The target is the transcriptional activator HlyU from Hyphomicrobiales, or possibly one domain of it. Its site combines a loop with neighbouring strands and a helical face.

Target sequence: MASFLSNILSIFSGGGKSAEPSGTAAEPVEHGGCLIHATPIREGSQFRLAGRIEKDVNGEVLERTFVRADVFTSMDDAVEYTVKKAQQIIDQNGPSLFADGAKSRSA

Starting antibody Fv: VH: QVQLVQSGAEVKKPGASVKVSCKAFGYTFTKYLMHWVRQAPGQGLEWVGWINPKVGVTRYAQKFQGRVTMTRDTSISTAYMELSRLRSDDTAVYYCARGLSPSGIGLGSWGQGTMVTVSS VL: DIQMTQSPSSVSASVGDRVTIACQASQYISNDLNWYQQRPGKAPQLLIYAANNLQSGVPSRFSGSGSGTDFTLTINSLQPEDFATYYCQQYFDYPLTFGGGTKLEIK

Predicted structure:
Amino acid sequence: MASFLSNILSIFSGGGKSAEPSGTAAEPVEHGGCLIHATPIREGSQFRLAGRIEKDVNGEVLERTFVRADVFTSMDDAVEYTVKKAQQIIDQNGPSLFADGAKSRSA
Amino acid sequence: QVQLVQSGAEVKKPGASVKVSCKAFGYTFTKYLMHWVRQAPGQGLEWVGWINPKVGVTRYAQKFQGRVTMTRDTSISTAYMELSRLRSDDTAVYYCARGLSPSGIGLGSWGQGTMVTVSS
Amino acid sequence: DIQMTQSPSSVSASVGDRVTIACQASQYISNDLNWYQQRPGKAPQLLIYAANNLQSGVPSRFSGSGSGTDFTLTINSLQPEDFATYYCQQYFDYPLTFGGGTKLEIK
Repeated sequence: MASFLSNILSIFSGGGKSAEPSGTAAEPVEHGGCLIHATPIREGSQFRLAGRIEKDVNGEVLERTFVRADVFTSMDDAVEYTVKKAQQIIDQNGPSLFADGAKSRSA
Repeated sequence: QVQLVQSGAEVKKPGASVKVSCKAFGYTFTKYLMHWVRQAPGQGLEWVGWINPKVGVTRYAQKFQGRVTMTRDTSISTAYMELSRLRSDDTAVYYCARGLSPSGIGLGSWGQGTMVTVSS
Repeated sequence: DIQMTQSPSSVSASVGDRVTIACQASQYISNDLNWYQQRPGKAPQLLIYAANNLQSGVPSRFSGSGSGTDFTLTINSLQPEDFATYYCQQYFDYPLTFGGGTKLEIK
């Protein structure tokens, strides 16, 4: 587990990723062969559910991004439920999530 | 156990205002959004809006913007919905509802409903 | 606004029947769909969240399926307590919107 997560973070950290939400990056979560990044969007004193799902497919990192209507009163809750939403997206789409081969798209 | 207890039925004339209360029990009131949903007699469900009880921020369905005001009193764990300039098609049961989780992924807890009748 | 179209508007069935209720969104909503049951004179009760997840305490004869724009609620082996009105509801984008309902009546 630690070596897989460490390798995944190493691969992605050098990839010129978009800016993280202000000040704090949530620890990535492994699920179903994917790496989940919870990146809630601060909206005043609330946090909007948002994140991305990454998978290495034949040496290329593919990305699926998501933003939802859900808002939270704390960052911790926003991160927790963003991870749960990502896990749901992975589980319910199965192989079709990355089957189109798009480098990046919304999910 | 989560419980939402609403104020009693109201009869109003057109042009008046009504304020419905919803007292929350069995959870941390400020952690969850409070939603309001209405149902006209024999009709379906219609979302009115929500309030974030921690900070008082609201979001309303556009058709109610300008006529609805949602507030809360955190010291008594109570949310309020006020609807002004009432008309006959505002006759409905008004429910408060809390999400299953802070994310609001499903409205798992509902008040018993408050009938508001607007008659000439 | 995302319109949610339910069909049929009403259905008559007997105890023991299998009933399927359809819900169609006017645009893509991923799997951000809930199903509610409302018995006469009562508040709605959540049955299914996120398209196919059974709420705690809901009998296994209820199931949900679908994603994108087309969703179904299935009741296997209908029981007397299942005669009620059923609503779908999307939470993908604001305003949150409900289907028009399906009234399930005893034959």

Binder residues carry H: for the heavy chain or L: for the light chain, and target residues have no prefix. Numbering is sequential along each chain. All structures and effects on binding described here come from computational prediction, not from experiment.

At the start, the heavy chain covers Val71, Phe72 and Thr73 in the target's loop and reaches Gln46 on a strand and Asp77 and Tyr81 on the helical face. The light chain meets Arg68 and Ala69 in the loop, along with the helical Lys85, Gln88 and Gln92. Each design is made from the best so far, called the working design, and compared with it.

How would you characterise the impact of H:Leu33 to Ile on the bound state? The bound state is predicted to be essentially unaltered, so leucine stays. Both isomers rest against Val71 from CDR-H1, which suggests that either can supply this hydrophobic contact. Nearby, H:Lys54 gains a hydrogen bond to the Thr73 backbone, while H:Asn52 and H:Val57 lose their packing against Gln46.

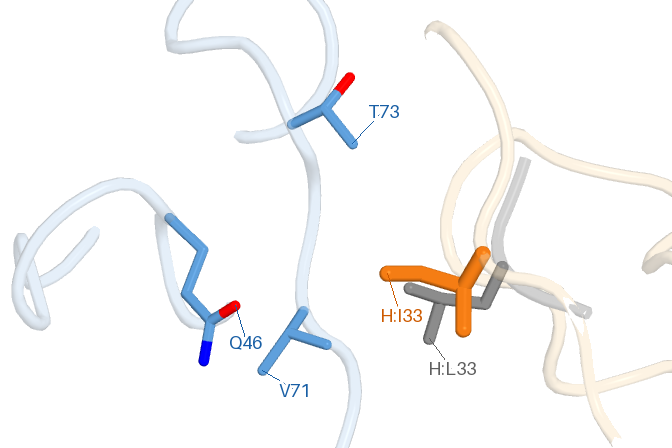
H:Leu33 to Ile beside Gln46, Val71 and Thr73, with the old side chain in grey, the new one in orange and target residues in blue. Only one of the repeated predictions is pictured each time, with dashes for its possible hydrogen bonds; a bond that most other predictions lack is treated as absent in the text.

Would you expect L:Asp32 to Tyr to loosen this binder's hold on the target? Yes, the predicted hold loosens greatly, and the swap is dropped. The CDR-L1 aspartate forms salt bridges with Arg68 and Lys85, whereas the tyrosine variant cannot be placed reliably on the target. A bulky, neutral ring probably makes a poor substitute for a compact negative charge between these basic residues.

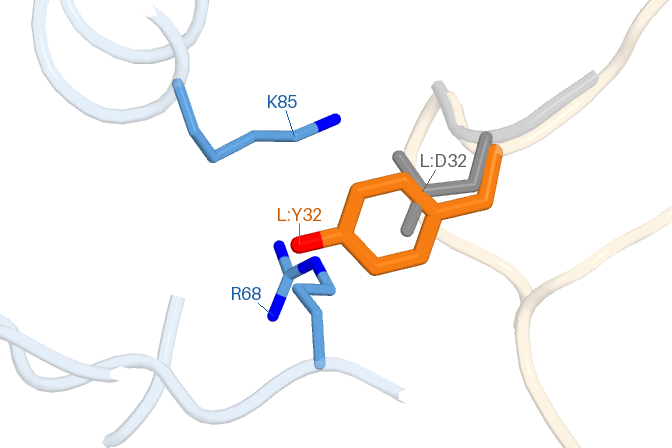
L:Asp32 to Tyr with Arg68 and Lys85, the variant overlaid on the earlier pose.

L:Ser30 to Phe: keep or toss, binding-wise? Keep; predicted binding improves, and this becomes the working design. Serine in CDR-L1 makes a hydrogen bond to Arg68, while phenylalanine lies against both Arg68 and Ala107. Arginine offers an aliphatic stem and a flat charged head that can suit an aromatic ring, so the broader packing plausibly outweighs the lost bond.

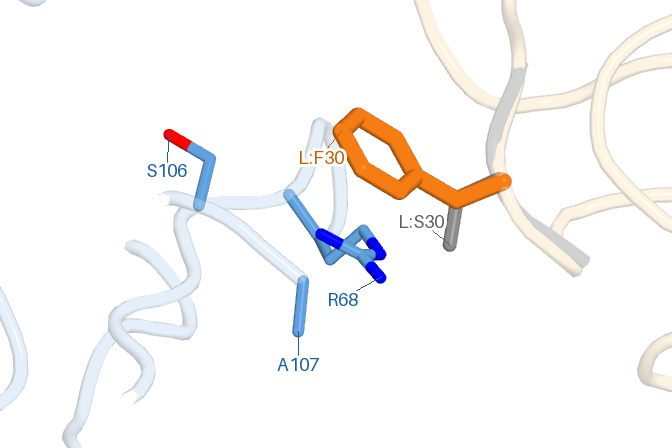
L:Ser30 to Phe with Arg68, Ser106 and Ala107, the old binder overlaid on the new pose.

What does L:Phe92 to Leu do to the bound state? The modelled bound state is stabilised, and leucine is carried forward. In the working design, this CDR-L3 phenylalanine touches Leu5 and Arg68. Leucine retains the Arg68 contact, and its backbone forms a hydrogen bond with that of Ala69, perhaps because a smaller side chain lets the main chains approach. H:Asn52 also gains a hydrogen bond to Thr73 and L:Ala50 meets Gln88, although some light-chain contacts with Gln92 are lost.

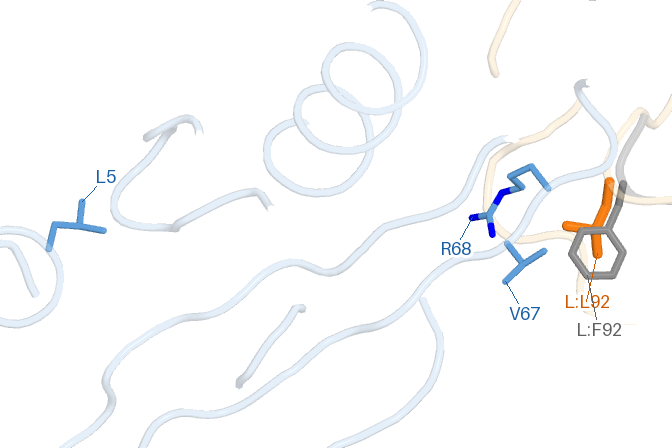
L:Phe92 to Leu with Leu5, Val67 and Arg68.

Would you expect H:Leu33 to Tyr, together with L:Phe30 to Asp, to loosen the hold? Yes, it loosens sharply in the prediction, and neither swap is kept. Beforehand, H:Leu33 only grazes Gln46 and Val71, and L:Phe30 covers Arg68 and Ala107. Afterwards, no trustworthy arrangement of the complex emerges, so the contacts cannot tell us which swap does the damage.

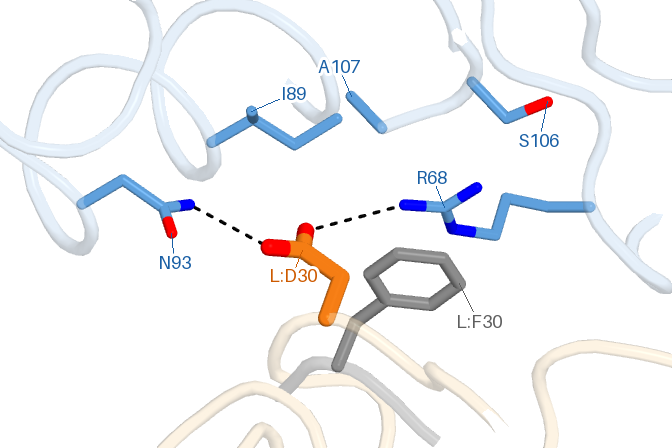
L:Phe30 to Asp with Arg68, Ile89, Asn93, Ser106 and Ala107.

H:Pro102 to Trp with H:Ile105 to Lys: keep or toss? Toss; computed binding is far worse. In CDR-H3, proline sits against Phe72 and Tyr81, while tryptophan leaves Phe72 and lies along Tyr81, Lys84 and Lys85. Isoleucine touches Asp70, but lysine finds no lasting partner despite its complementary charge. H:Ser103 also loses its packing on Asp70, and the bond from H:Asn52 to Thr73 disappears. Either swap could be disturbing the loop's fit.

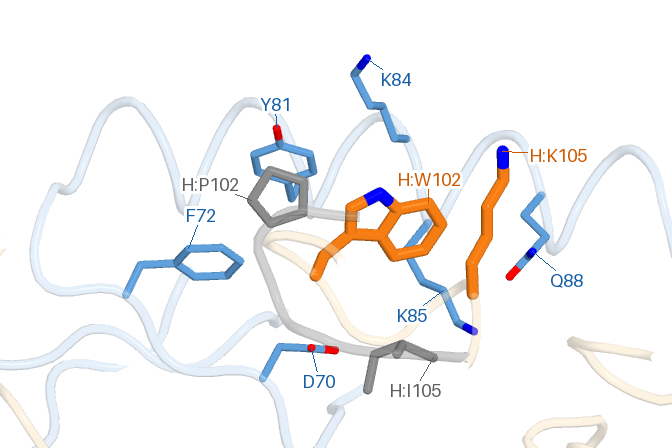
H:Pro102 to Trp and H:Ile105 to Lys with Asp70, Phe72, Tyr81, Lys84 and Lys85, the old binder overlaid on the new pose.

How would you describe the effect of L:Asp93 to Ala on the bound state? Its predicted stability is about the same, and the working design stands. Either side chain at this CDR-L3 position merely brushes Ala69, so the carboxylate seems to contribute little. L:Phe30 picks up a contact with Ser106, without evident benefit.

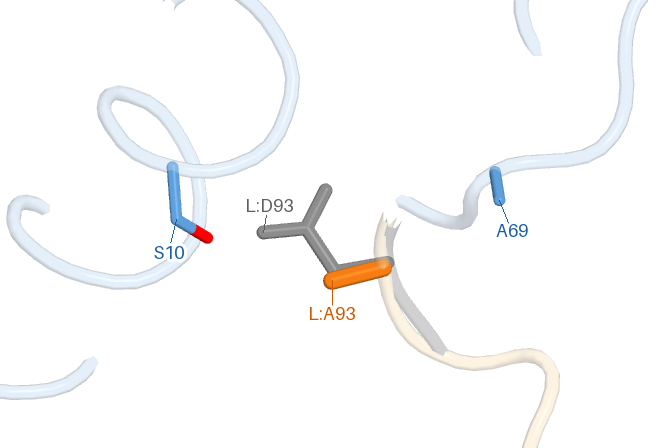
L:Asp93 to Ala with Ser10 and Ala69, the old binder overlaid on the new pose.

Should L:Phe30 to Glu loosen the binder's hold? Yes, the modelled hold is much looser, so phenylalanine stays. An acid might look like a natural partner for Arg68, yet this variant has no dependable placement on the target. The likely cost is the ring's packing against Arg68 and Ala107, which a flexible, charged side chain would struggle to replace.

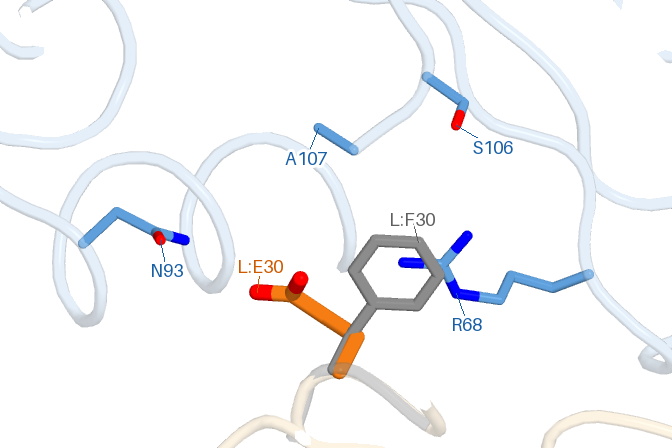
L:Phe30 to Glu with Arg68, Asn93, Ser106 and Ala107, the variant overlaid on the earlier pose.

H:Lys54 to Gln: keep or toss, as far as binding goes? Toss; predicted binding worsens. Lysine in CDR-H2 leans on Thr73, and glutamine does the same. The swap shortens the side chain and removes a positive charge, but the contacts do not explain the decline.

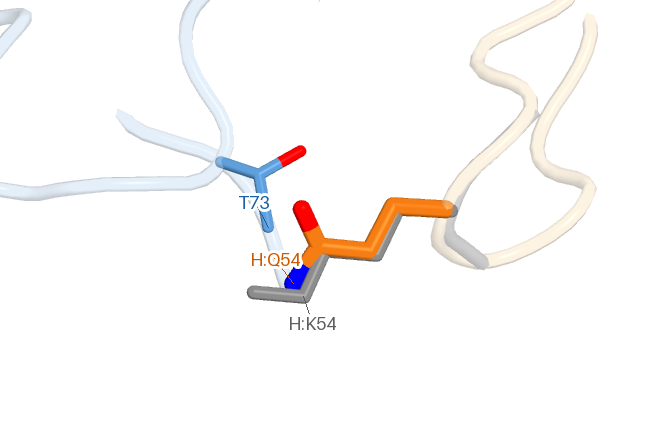
H:Lys54 to Gln with Thr73, the old binder overlaid on the new pose.

How does H:Leu33 to Arg affect the bound state? The computed bound state is strongly destabilised, and the swap is discarded. Leucine makes only glancing contact with Gln46 and Val71, but with arginine the binder's position becomes uncertain. A long, charged side chain may be hard to accommodate beside the hydrophobic Val71. Even a lightly engaged position can restrict what fits there.

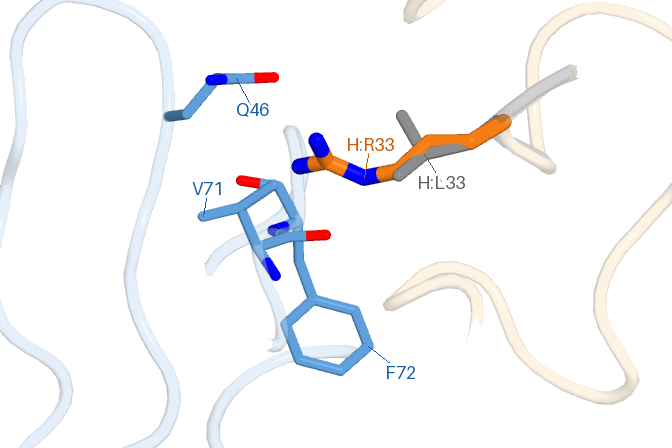
H:Leu33 to Arg with Gln46, Val71 and Phe72, the variant overlaid on the earlier pose.

Would you expect H:Pro102 to Tyr to weaken the hold? Yes, it is predicted to weaken greatly, and proline remains. Tyrosine keeps the contact with Tyr81 but loses Phe72, and the binder shifts. New contacts appear, including a hydrogen bond from the H:Ser101 backbone to Tyr81, while H:Ser103 stops packing against Asp70 and Phe72. Like tryptophan, tyrosine fails to span Phe72 and Tyr81, suggesting that proline's compact, rigid ring shapes CDR-H3 for this surface.

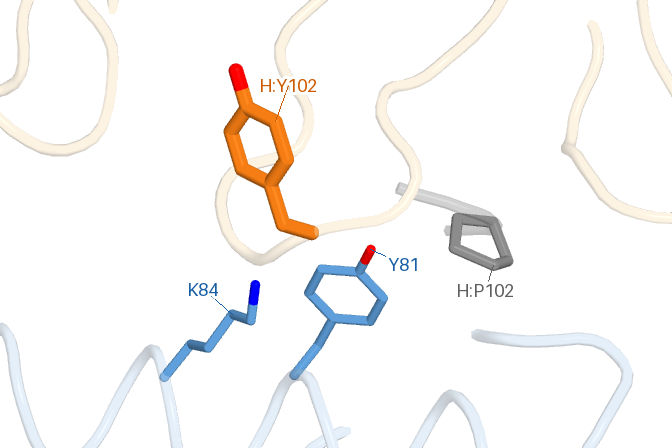
H:Pro102 to Tyr with Tyr81 and Lys84, the old binder overlaid on the new pose.

H:Ile105 to Ser with L:Phe30 to Asp: would you keep or toss the pair? Toss; modelled binding is much worse. Serine replaces packing against Asp70 with a hydrogen bond, and aspartate forms a salt bridge with Arg68 while still touching Ala107. L:Asp93 even gains a salt bridge with Arg48, and L:Asn31 a hydrogen bond to Gln92. Polar groups must shed water to pair up, so these bonds may not repay the lost nonpolar packing, though the two swaps cannot be judged separately.

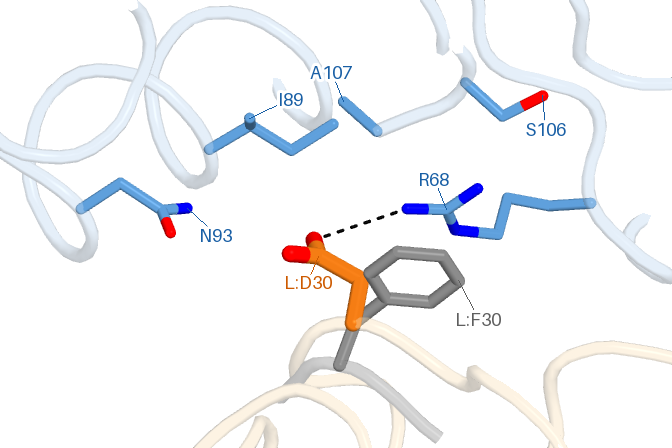
L:Phe30 to Asp near Arg68, Ile89, Asn93, Ser106 and Ala107.

How would you characterise the joint impact of H:Lys31 to Gln and H:Arg59 to Gln? The predicted bound state is greatly destabilised, and both are rejected. The CDR-H1 lysine only skims Asp77 in the working design, and glutamine skims Thr73 and Asp77. The CDR-H2 arginine sits near the like-charged Arg48, while its replacement has no consistent contact. Relieving that repulsion sounds helpful, and these local changes do not explain the result. Elsewhere, new hydrogen bonds form, but H:Asn52 loses its bond to Thr73, H:Val57 leaves Gln46 and L:Ala50 leaves Gln88.

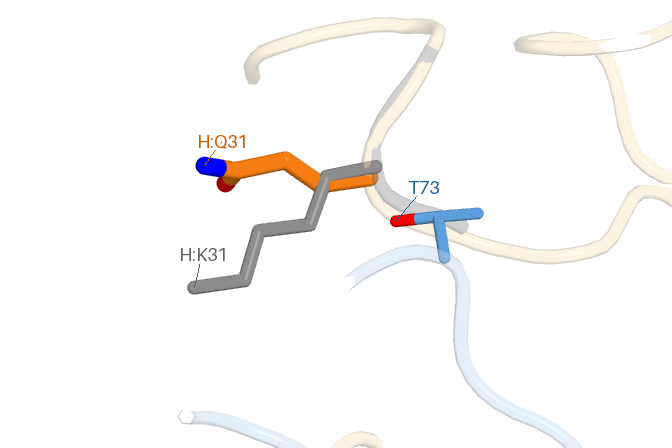
H:Lys31 to Gln with Thr73, the old binder overlaid on the new pose.

Would you expect L:Phe30 to Ser to loosen the hold? Yes, the computed hold loosens a great deal, so phenylalanine is retained. The restored serine scarcely reaches Arg68 and leaves Ala107 uncovered. L:Asn31 regains its hydrogen bond to Gln92, while H:Asn52 loses its bond to Thr73. This reversal supports the idea that the ring's packing still matters with L:Leu92 in place.

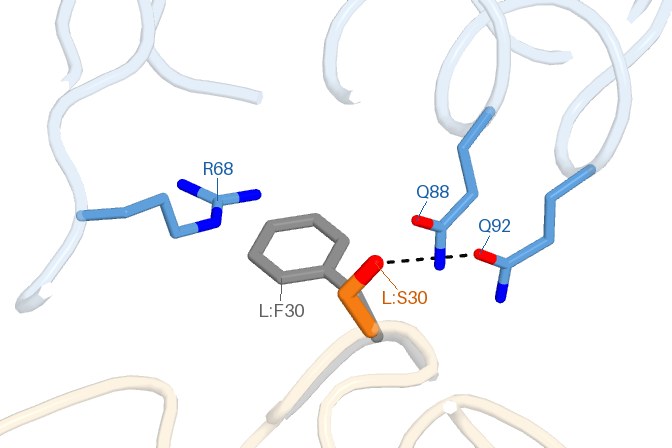
L:Phe30 to Ser with Arg68, Gln88 and Gln92, the old binder overlaid on the new pose.

H:Leu33 to Phe with L:Asn31 to Ser: keep or toss, binding-wise? Keep; predicted binding improves, and both enter the working design. Phenylalanine settles against Val71, which leucine only grazes, and serine in CDR-L1 forms a hydrogen bond to Gln92 where asparagine simply touches it. H:Ser103 moves its packing from Phe72 to Val71 and bonds to the Val71 backbone, while H:Ile105 leaves Asp70 and L:Ala50 leaves Gln88. Fuller hydrophobic contact and a well-placed hydroxyl may both help, but neither swap can be credited alone.

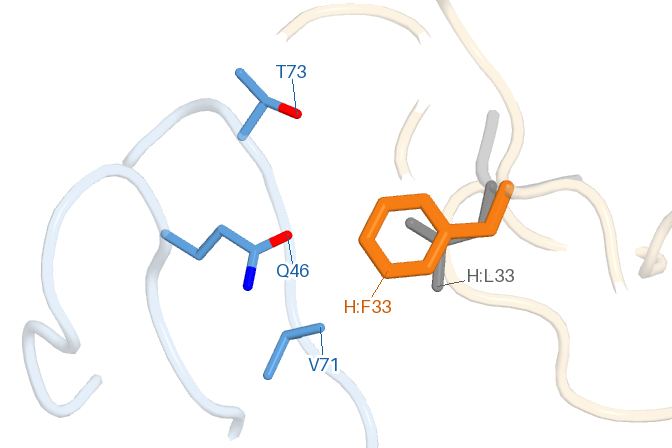
H:Leu33 to Phe with Gln46, Val71 and Thr73.

The best design overall combines H:Leu33 to Phe, L:Ser30 to Phe, L:Asn31 to Ser and L:Phe92 to Leu. It is predicted to bind far better than the starting antibody, and its interface is modelled with confidence.

Final sequence: VH: QVQLVQSGAEVKKPGASVKVSCKAFGYTFTKYFMHWVRQAPGQGLEWVGWINPKVGVTRYAQKFQGRVTMTRDTSISTAYMELSRLRSDDTAVYYCARGLSPSGIGLGSWGQGTMVTVSS VL: DIQMTQSPSSVSASVGDRVTIACQASQYIFSDLNWYQQRPGKAPQLLIYAANNLQSGVPSRFSGSGSGTDFTLTINSLQPEDFATYYCQQYLDYPLTFGGGTKLEIK

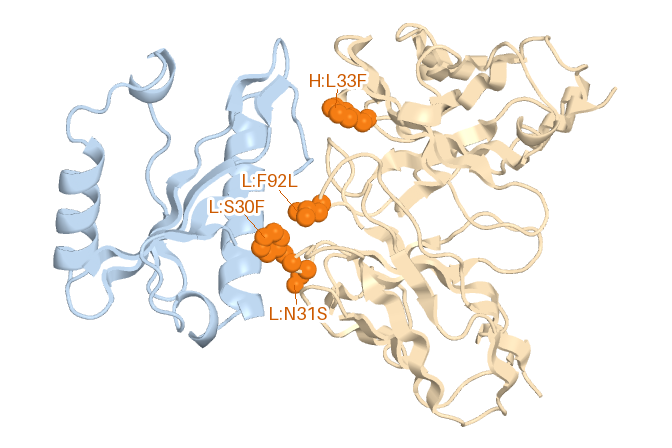
The final complex, with the target in pale blue, the binder in pale orange and side chains that differ from the start as orange spheres.

For this target, the predictions favour surrounding Arg68 with both packing and charge: an aromatic ring at L:30 that also reaches Ala107, leucine at L:92, and aspartate at L:32 bridging to Arg68 and Lys85. They favour compact proline at H:102 against Phe72 and Tyr81, and lysine over glutamine at H:54 beside Thr73. At H:33, a nonpolar side chain joins H:Trp50 on Val71, with phenylalanine favoured when paired with serine at L:31. Hydrogen bonds from H:Asn52, H:Ser103 and L:Tyr94 to the target's loop, and from the light chain to Gln92, complete the modelled interface.

The predictions argue against serine or an acid at L:30, tyrosine at L:32, arginine at H:33, large aromatics at H:102, and replacing H:Lys31 and H:Arg59 together with glutamine. They give no reason to trade nonpolar packing at this site for an extra salt bridge or hydrogen bond.